Researcher: A leucine sits in the middle of this site, on a helix that also bears acidic residues, a lysine and a glutamine. The target is a MarR family winged helix-turn-helix transcriptional regulator from Gammaproteobacteria.

Target sequence: MANNPELSLNEFIPYILSVLSNEISQNIASQYEQGFGIDLHQWRVMAILGEHSALSAVEVSHKTAMDKVAVSRAVKKLLAQKLVVREISEFDKRRSILSLSEDGLLIYKQVVPLAKSYETKLLQTFNKTELKQLTKLLQKLKNANDKLIAHTD

Starting minibinder, 80 residues: MDDADRRAALREFLEALLEFNDRLQRAVASDDSNAVTLRIVRRRLERIRRAGNFDDRDIRFMFLVLRYLLLLREELERRR

Predicted structure:
Amino acid sequence: MANNPELSLNEFIPYILSVLSNEISQNIASQYEQGFGIDLHQWRVMAILGEHSALSAVEVSHKTAMDKVAVSRAVKKLLAQKLVVREISEFDKRRSILSLSEDGLLIYKQVVPLAKSYETKLLQTFNKTELKQLTKLLQKLKNANDKLIAHTD
Amino acid sequence: MDDADRRAALREFLEALLEFNDRLQRAVASDDSNAVTLRIVRRRLERIRRAGNFDDRDIRFMFLVLRYLLLLREELERRR
Repeated sequence: MANNPELSLNEFIPYILSVLSNEISQNIASQYEQGFGIDLHQWRVMAILGEHSALSAVEVSHKTAMDKVAVSRAVKKLLAQKLVVREISEFDKRRSILSLSEDGLLIYKQVVPLAKSYETKLLQTFNKTELKQLTKLLQKLKNANDKLIAHTD
Repeated sequence: MDDADRRAALREFLEALLEFNDRLQRAVASDDSNAVTLRIVRRRLERIRRAGNFDDRDIRFMFLVLRYLLLLREELERRR
């Protein structure tokens, strides 16, 4: 009776993915949080700015898949730590552009290899065939979800 | 007294960072993204040297530079 729930979360793919992603993200964050004084949300913003150079806050929100409040809070912390700079467009003063500062760039350059090293260790037990299958299945799942969203106008 | 000794030590550290940065600049390919980063670092270190204040942000930046240069040197040695 007590062992027959309506939903078995350990068999529910959306829950499995959510928990795994959170655990991996937290484990990577343990590599840089104390050493560089930034949290997971700050790192996500920095990572996008390091990849795309200069973006508005709206563009950062879209690319990180973080809500606007989380982005605003992370950006405020980064500005206060002088890891990000904000410049107002000369042609559209309502639009500000974010980019990494010199300090932020050096942190970005040092955190990227930490994150990649953790990924390498995480995937070390997989052979080449398994890694190809994993990537293919994750892409197939993403595509399936995208099709469902497109059909529910 | 302690402040004068501290500033002299920081100046020596800064000069060592400039020398290390220049050595790695010569070792890095011109189209490597690290080549641009090393130039940015050099310009900031030059500003710190000119000002001579060594405030808390300057000192934190200098230690970030040291960690970056050590990491880059290891990476360059691995590429051989």

How do they meet?

Modeller: Binder helices 2 and 3 lie against the target, with Val41, Phe61, Leu64, Val65 and Tyr68 surrounding that leucine, the target's Leu106. All structures and binding effects here are computed, not measured.

Researcher: What is the expected binding outcome of p.Val65Ile in the binder?

Modeller: Probably much weaker binding. Val65, on helix 3, packs against the target's Leu106, but with isoleucine no reliable complex emerges. There may be no room for the extra carbon. The starting sequence remains the working design.

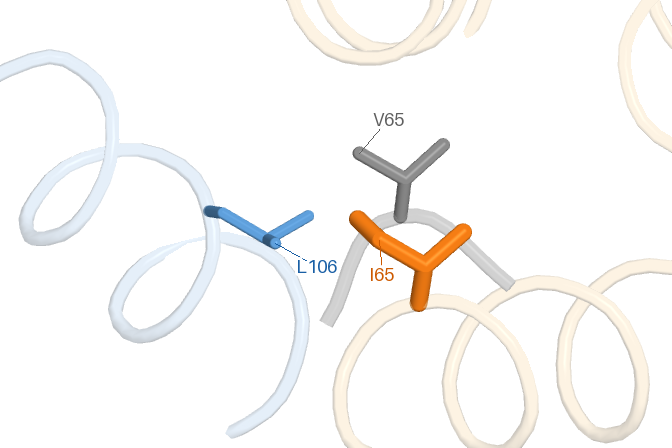
p.Val65Ile beside the target's Leu106, with the old side chain gray, the new one orange and target residues blue. Dashes in these pictures mark polar contacts in a single prediction; only those that persist from model to model count as bonds in the text.

Researcher: Does p.Ser33Asp improve binding, or is it a liability?

Modeller: Neither; it is predicted to be neutral. Ser33, on helix 2, hydrogen-bonds to the target's Lys109. Aspartate only grazes that lysine despite its complementary charge, and is not kept.

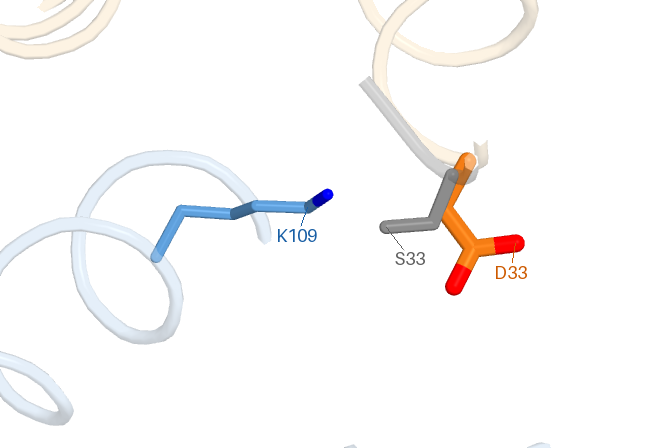
p.Ser33Asp with the target's Lys109.

Researcher: Might the p.Phe61Asp mutant be expected to bind more poorly?

Modeller: Yes, far poorer binding is expected. Phe61, on helix 3, lies against the target's Glu102, Asp103 and Leu106, and the mutant has no dependable docking position. Aspartate removes a broad nonpolar surface and would probably be repelled by those acids. Phe61 stays.

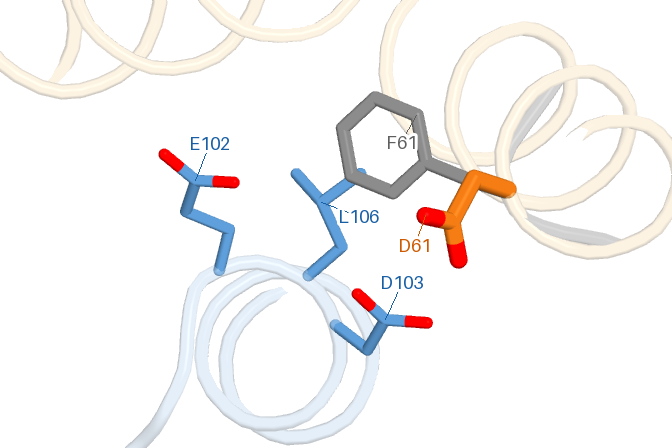
p.Phe61Asp overlaid on the earlier design's pose, with the target's Glu102, Asp103 and Leu106.

Researcher: Should I expect p.Thr37Gln + p.Arg47Asn to boost binding?

Modeller: No, expect a steep decline. On helix 2, Thr37 rests against the target's Lys109 and Arg47 forms a salt bridge with its Glu102. The mutant cannot be placed with confidence. Glutamine may fit badly and asparagine lacks the charge, but their effects cannot be separated. Both are dropped.

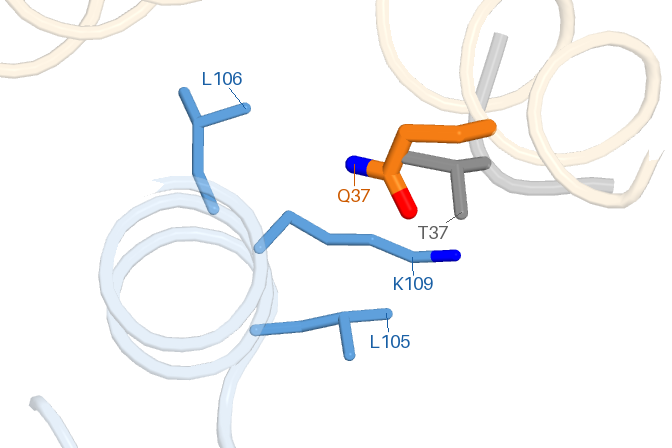
p.Thr37Gln with the target's Leu105, Leu106 and Lys109.

Researcher: Summarise the binding consequence of p.Ser33Met.

Modeller: Greatly reduced predicted binding, so serine stays. Methionine gives up the hydrogen bond and only brushes the target's Lys109. Aspartate loses that bond harmlessly, so the contacts do not explain this drop.

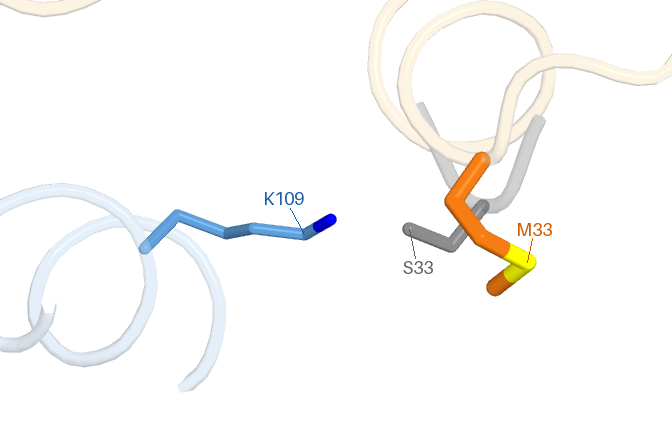
p.Ser33Met with the target's Lys109.

Researcher: What is the expected outcome of p.Arg57Asp + p.Val65Ala?

Modeller: Probably improved binding. Arg57, on helix 3, pairs with the target's Asp103 but also presses against Lys82, a like charge in a target loop. Asp57 forms a salt bridge with that lysine instead. The binder's Arg60 now packs and pairs with Asp103, and hydrogen-bonds to the backbone of the target's Gln81. Ala65, meanwhile, hardly reaches Leu106. Better charge matching is a plausible cause, though the smaller residue at 65 may also help. This mutant becomes the working design.

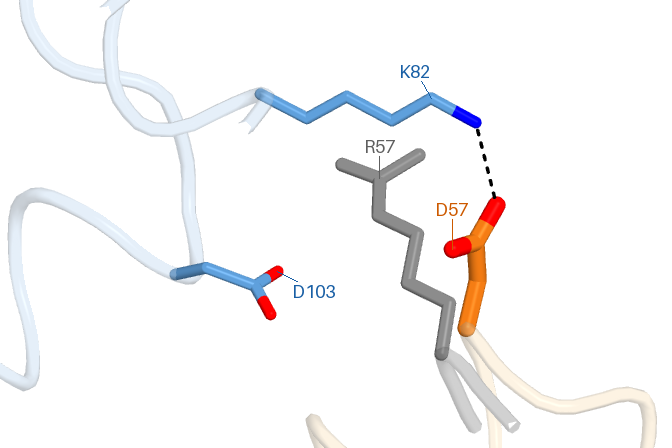
p.Arg57Asp with the target's Lys82 and Asp103.

Researcher: Is p.Arg47Gln an improvement or a liability?

Modeller: Neither, by the prediction. The salt bridge to the target's Glu102 disappears and glutamine finds no lasting contact. That bridge seems dispensable here, perhaps because the binder's Arg44 also pairs with Glu102. With nothing gained, Arg47 stays.

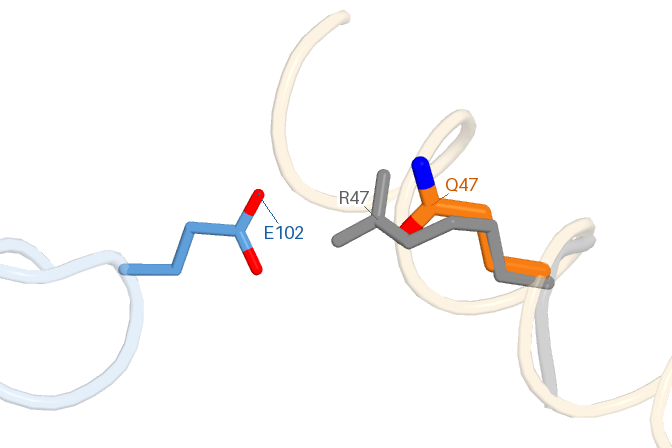
p.Arg47Gln with the target's Glu102.

Researcher: Might p.Asn34Asp be expected to bind more poorly?

Modeller: No; predicted binding is similar. In the working design, Asn34 on helix 2 hydrogen-bonds to the target's Lys109, and aspartate turns this into a salt bridge. An exposed ion pair competes with water, which may be why it adds so little. It is not adopted.

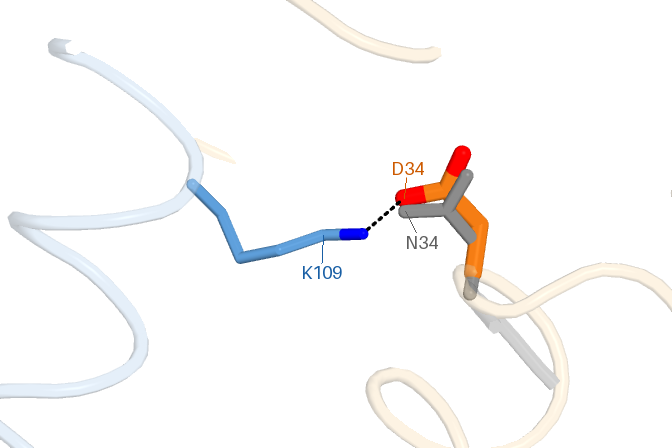
p.Asn34Asp with the target's Lys109.

Researcher: Should I expect a boost from p.Tyr68His?

Modeller: No, expect a decline. Tyr68, on helix 3, spans the target's Leu106, Lys109 and Gln110, whereas histidine holds only Leu106. The binder's Arg67 gains packing on Gln110 but loses its hydrogen bond to the target's Gly35 backbone, and Ser33 and Asn34 lose theirs to Lys109. The smaller, more polar ring seems unable to cover this patch, so tyrosine remains.

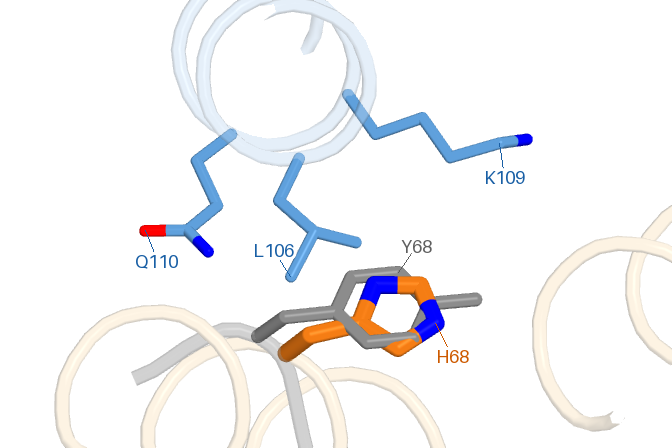
p.Tyr68His with the target's Leu106, Lys109 and Gln110.

Researcher: Summarise the consequence of p.Ile40Asp.

Modeller: Sharply reduced binding is predicted, and the mutant is set aside. Ile40, on helix 2, packs against the target's Glu102, while aspartate makes no stable contact. The binder's Asn34 also lets go of Lys109, and Phe61 of Asp103. Exchanging a nonpolar neighbour of glutamate for another negative charge probably unsettles the wider interface.

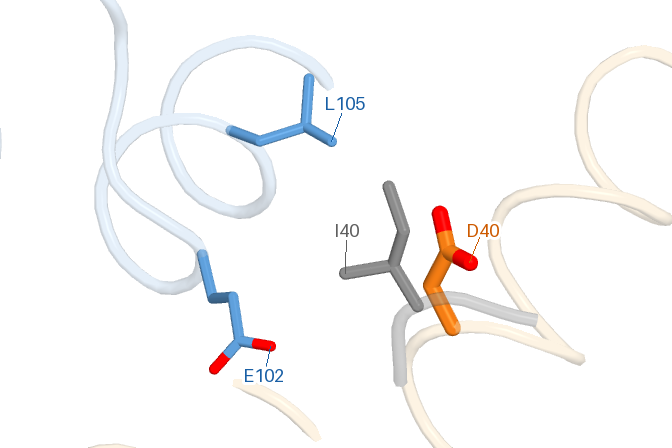
p.Ile40Asp with the target's Glu102 and Leu105.

Researcher: What outcome is expected for p.Tyr68Asp + p.Leu71His?

Modeller: Probably much diminished binding, with no credible bound arrangement. Tyr68 covers the target's Leu106, Lys109 and Gln110, and Leu71, a turn further along helix 3, also rests on Gln110. Losing the ring would fit the histidine result at 68, but the replacement at 71 may share the blame. Neither is kept.

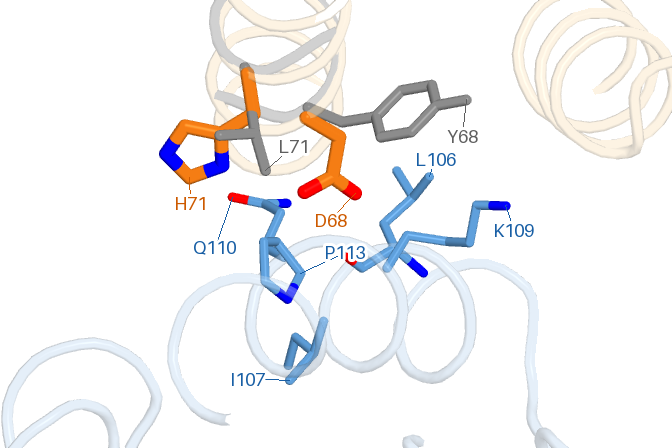
p.Tyr68Asp + p.Leu71His overlaid on the earlier design's pose, with the target's Leu106, Ile107, Lys109, Gln110 and Pro113.

Researcher: Does p.Phe61Tyr + p.Leu64Trp help or hurt?

Modeller: It is predicted to be a serious liability. Phe61 sits over the target's Glu102, Asp103 and Leu106. Nearby on helix 3, Leu64 nestles against Asp103, Leu106 and Ile107, with a backbone hydrogen bond to Gln110. Enlarging both leaves no trustworthy complex, possibly through crowding, though either could be responsible. The working design stands.

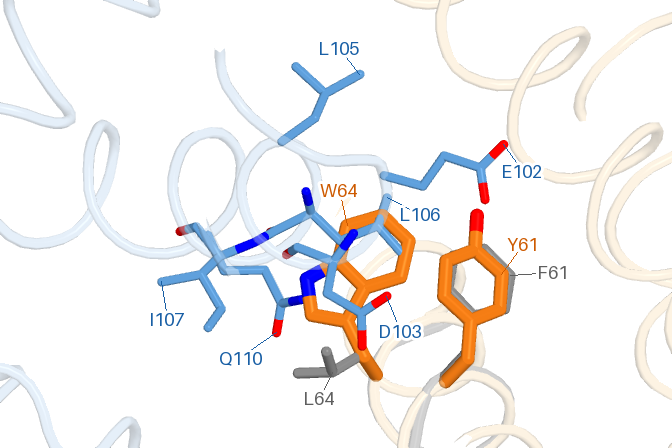
p.Phe61Tyr + p.Leu64Trp overlaid on the earlier design's pose, with the target's Glu102, Asp103, Leu105, Leu106, Ile107 and Gln110.

Researcher: Might p.Arg67Gly be expected to weaken binding?

Modeller: No; it is predicted to bind better. Arg67, on helix 3, packs on the target's Phe36 and hydrogen-bonds to the Gly35 backbone. Glycine gives up both and just skims Gln110. The binder's Tyr68 gains a backbone hydrogen bond with Gln110, while Asn34 loses its bond to Lys109. Glycine usually destabilises helices, but removing the long side chain may let this one seat better. The replacement joins the working design.

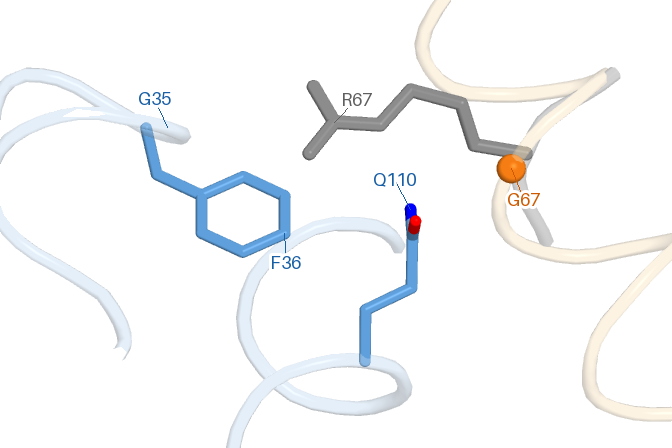
p.Arg67Gly with the target's Gly35, Phe36 and Gln110.

Researcher: Should I expect p.Ser33Met + p.Asn34Ser to boost binding?

Modeller: No, expect essentially no change. Ser33's hydrogen bond and Asn34's faint contact with the target's Lys109 both vanish, as does Tyr68's backbone bond to Gln110. Met33 is tolerated here despite its earlier cost, but both its neighbour and the working design differ, so the reason is unclear. The pair is not taken forward.

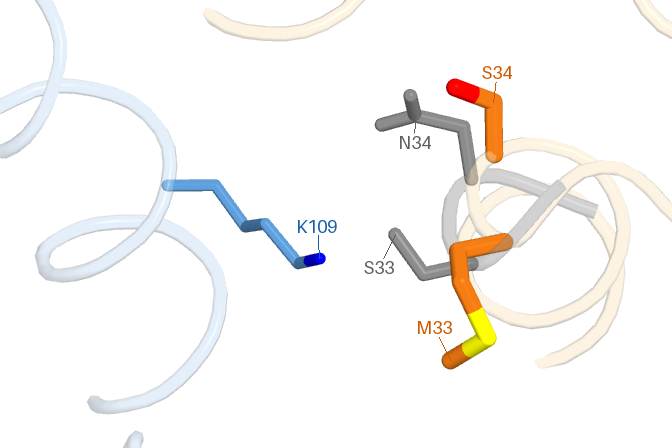
p.Ser33Met + p.Asn34Ser with the target's Lys109.

Researcher: Summarise the binding consequence of p.Arg60Met + p.Phe61Trp.

Modeller: Greatly reduced binding in the model. Met60 loses arginine's hold on the target's Asp103 and Gln81 backbone. Trp61 hydrogen-bonds to Asp103 and still meets Leu106, but no longer packs on the acids. The binder's Asp57 loses its bridge to Lys82, Arg44 its packing on Glu102, and Leu64 its packing on Asp103. Lost charge, added bulk or both could cause this, and both replacements are discarded.

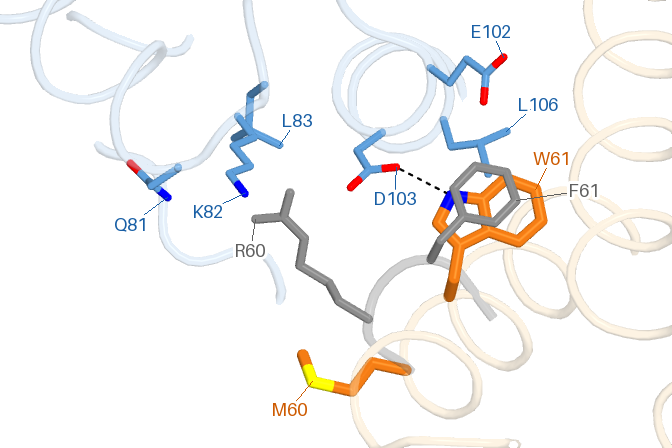
p.Arg60Met + p.Phe61Trp with the target's Gln81, Lys82, Leu83, Glu102, Asp103 and Leu106.

Researcher: What is the expected outcome of p.Glu19Ala?

Modeller: Probably unchanged binding. Position 19 is on helix 1, away from the interface, and neither side chain makes a persistent target contact. Glu19 stays.

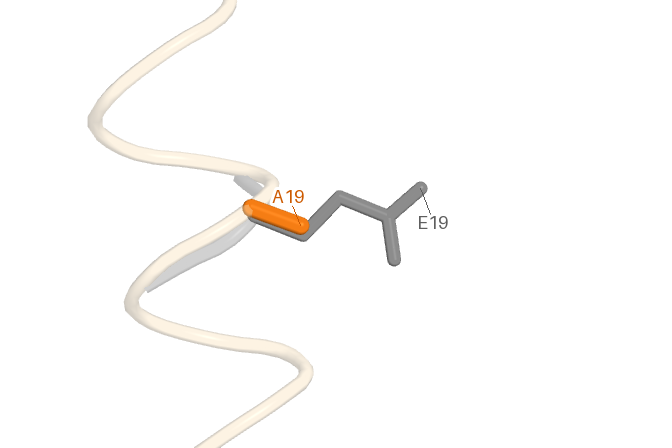
p.Glu19Ala, with no target residue near enough to be drawn.

Researcher: Does p.Leu71Ser improve binding, or is it a liability?

Modeller: Neither; the prediction is about level. Leucine's packing on the target's Gln110 gives way to glancing contacts with Gln110 and Pro113. The binder's Thr37 picks up Leu105, while Phe61 slips off Asp103. This edge position apparently needs little bulk, but the working design keeps leucine.

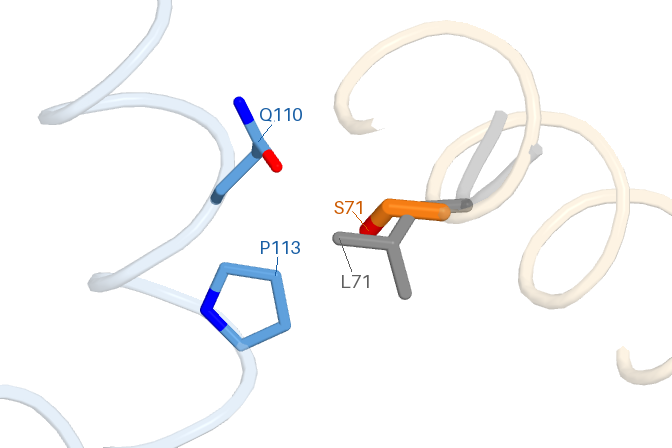
p.Leu71Ser with the target's Gln110 and Pro113.

Researcher: Might p.Arg44Phe + p.Tyr68Phe be expected to bind more poorly?

Modeller: Yes, much poorer binding is expected, and no convincing complex forms. Arg44, on helix 2, packs on the target's Glu102 and forms salt bridges with Glu102 and Asp103, which phenylalanine cannot do. At 68, the ring that covers Leu106, Lys109 and Gln110 survives without its hydroxyl. The lost charge is the likelier cause, but neither replacement is isolated, and neither is kept.

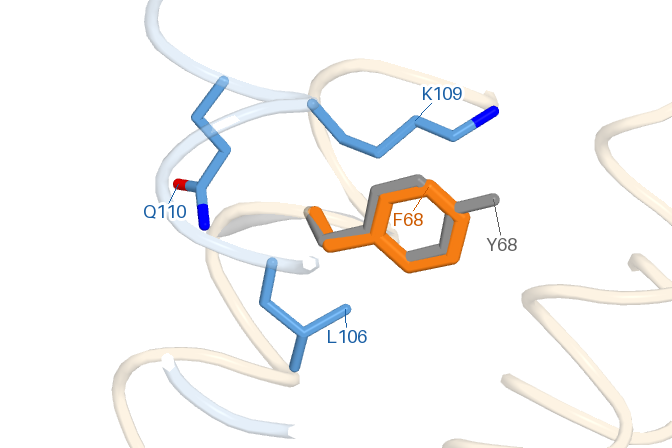
p.Tyr68Phe overlaid on the earlier design's pose, with the target's Leu106, Lys109 and Gln110.

Researcher: Which design comes out best overall?

Modeller: The one carrying p.Arg57Asp + p.Val65Ala + p.Arg67Gly. It is predicted to bind far better than the start, with a confidently modelled interface.

Final sequence: MDDADRRAALREFLEALLEFNDRLQRAVASDDSNAVTLRIVRRRLERIRRAGNFDDDDIRFMFLALGYLLLLREELERRR

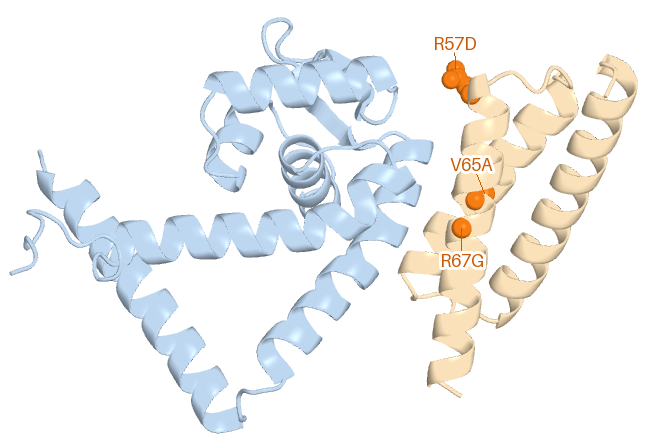
The final complex, with the target pale blue, the binder pale orange and side chains that differ from the start as orange spheres.

Researcher: What does this target want from a binder?

Modeller: The predictions favor closely fitted, largely nonpolar packing around the target's Leu106, supplied by the binder's Val41, Phe61, Leu64 and Tyr68, with Ile40 against Glu102. Beside that core they favor matched charges: Arg44 and Arg60 facing the target's Glu102 and Asp103, and Asp57 facing its Lys82. Small residues suit binder positions 65 and 67, although evidence for the charges and for Ala65 comes from paired replacements.

Positions 19, 34, 47 and 71 each tolerate a change, while 33 seems to depend on context, and a salt bridge to the target's Lys109 brings no predicted gain. The predictions argue against acids at binder positions 40 and 61, a smaller polar residue at 68 and extra bulk at 65. Less certainly, they also disfavor larger side chains at 37, 61 and 64, and losing the positive charge at 44 or 60.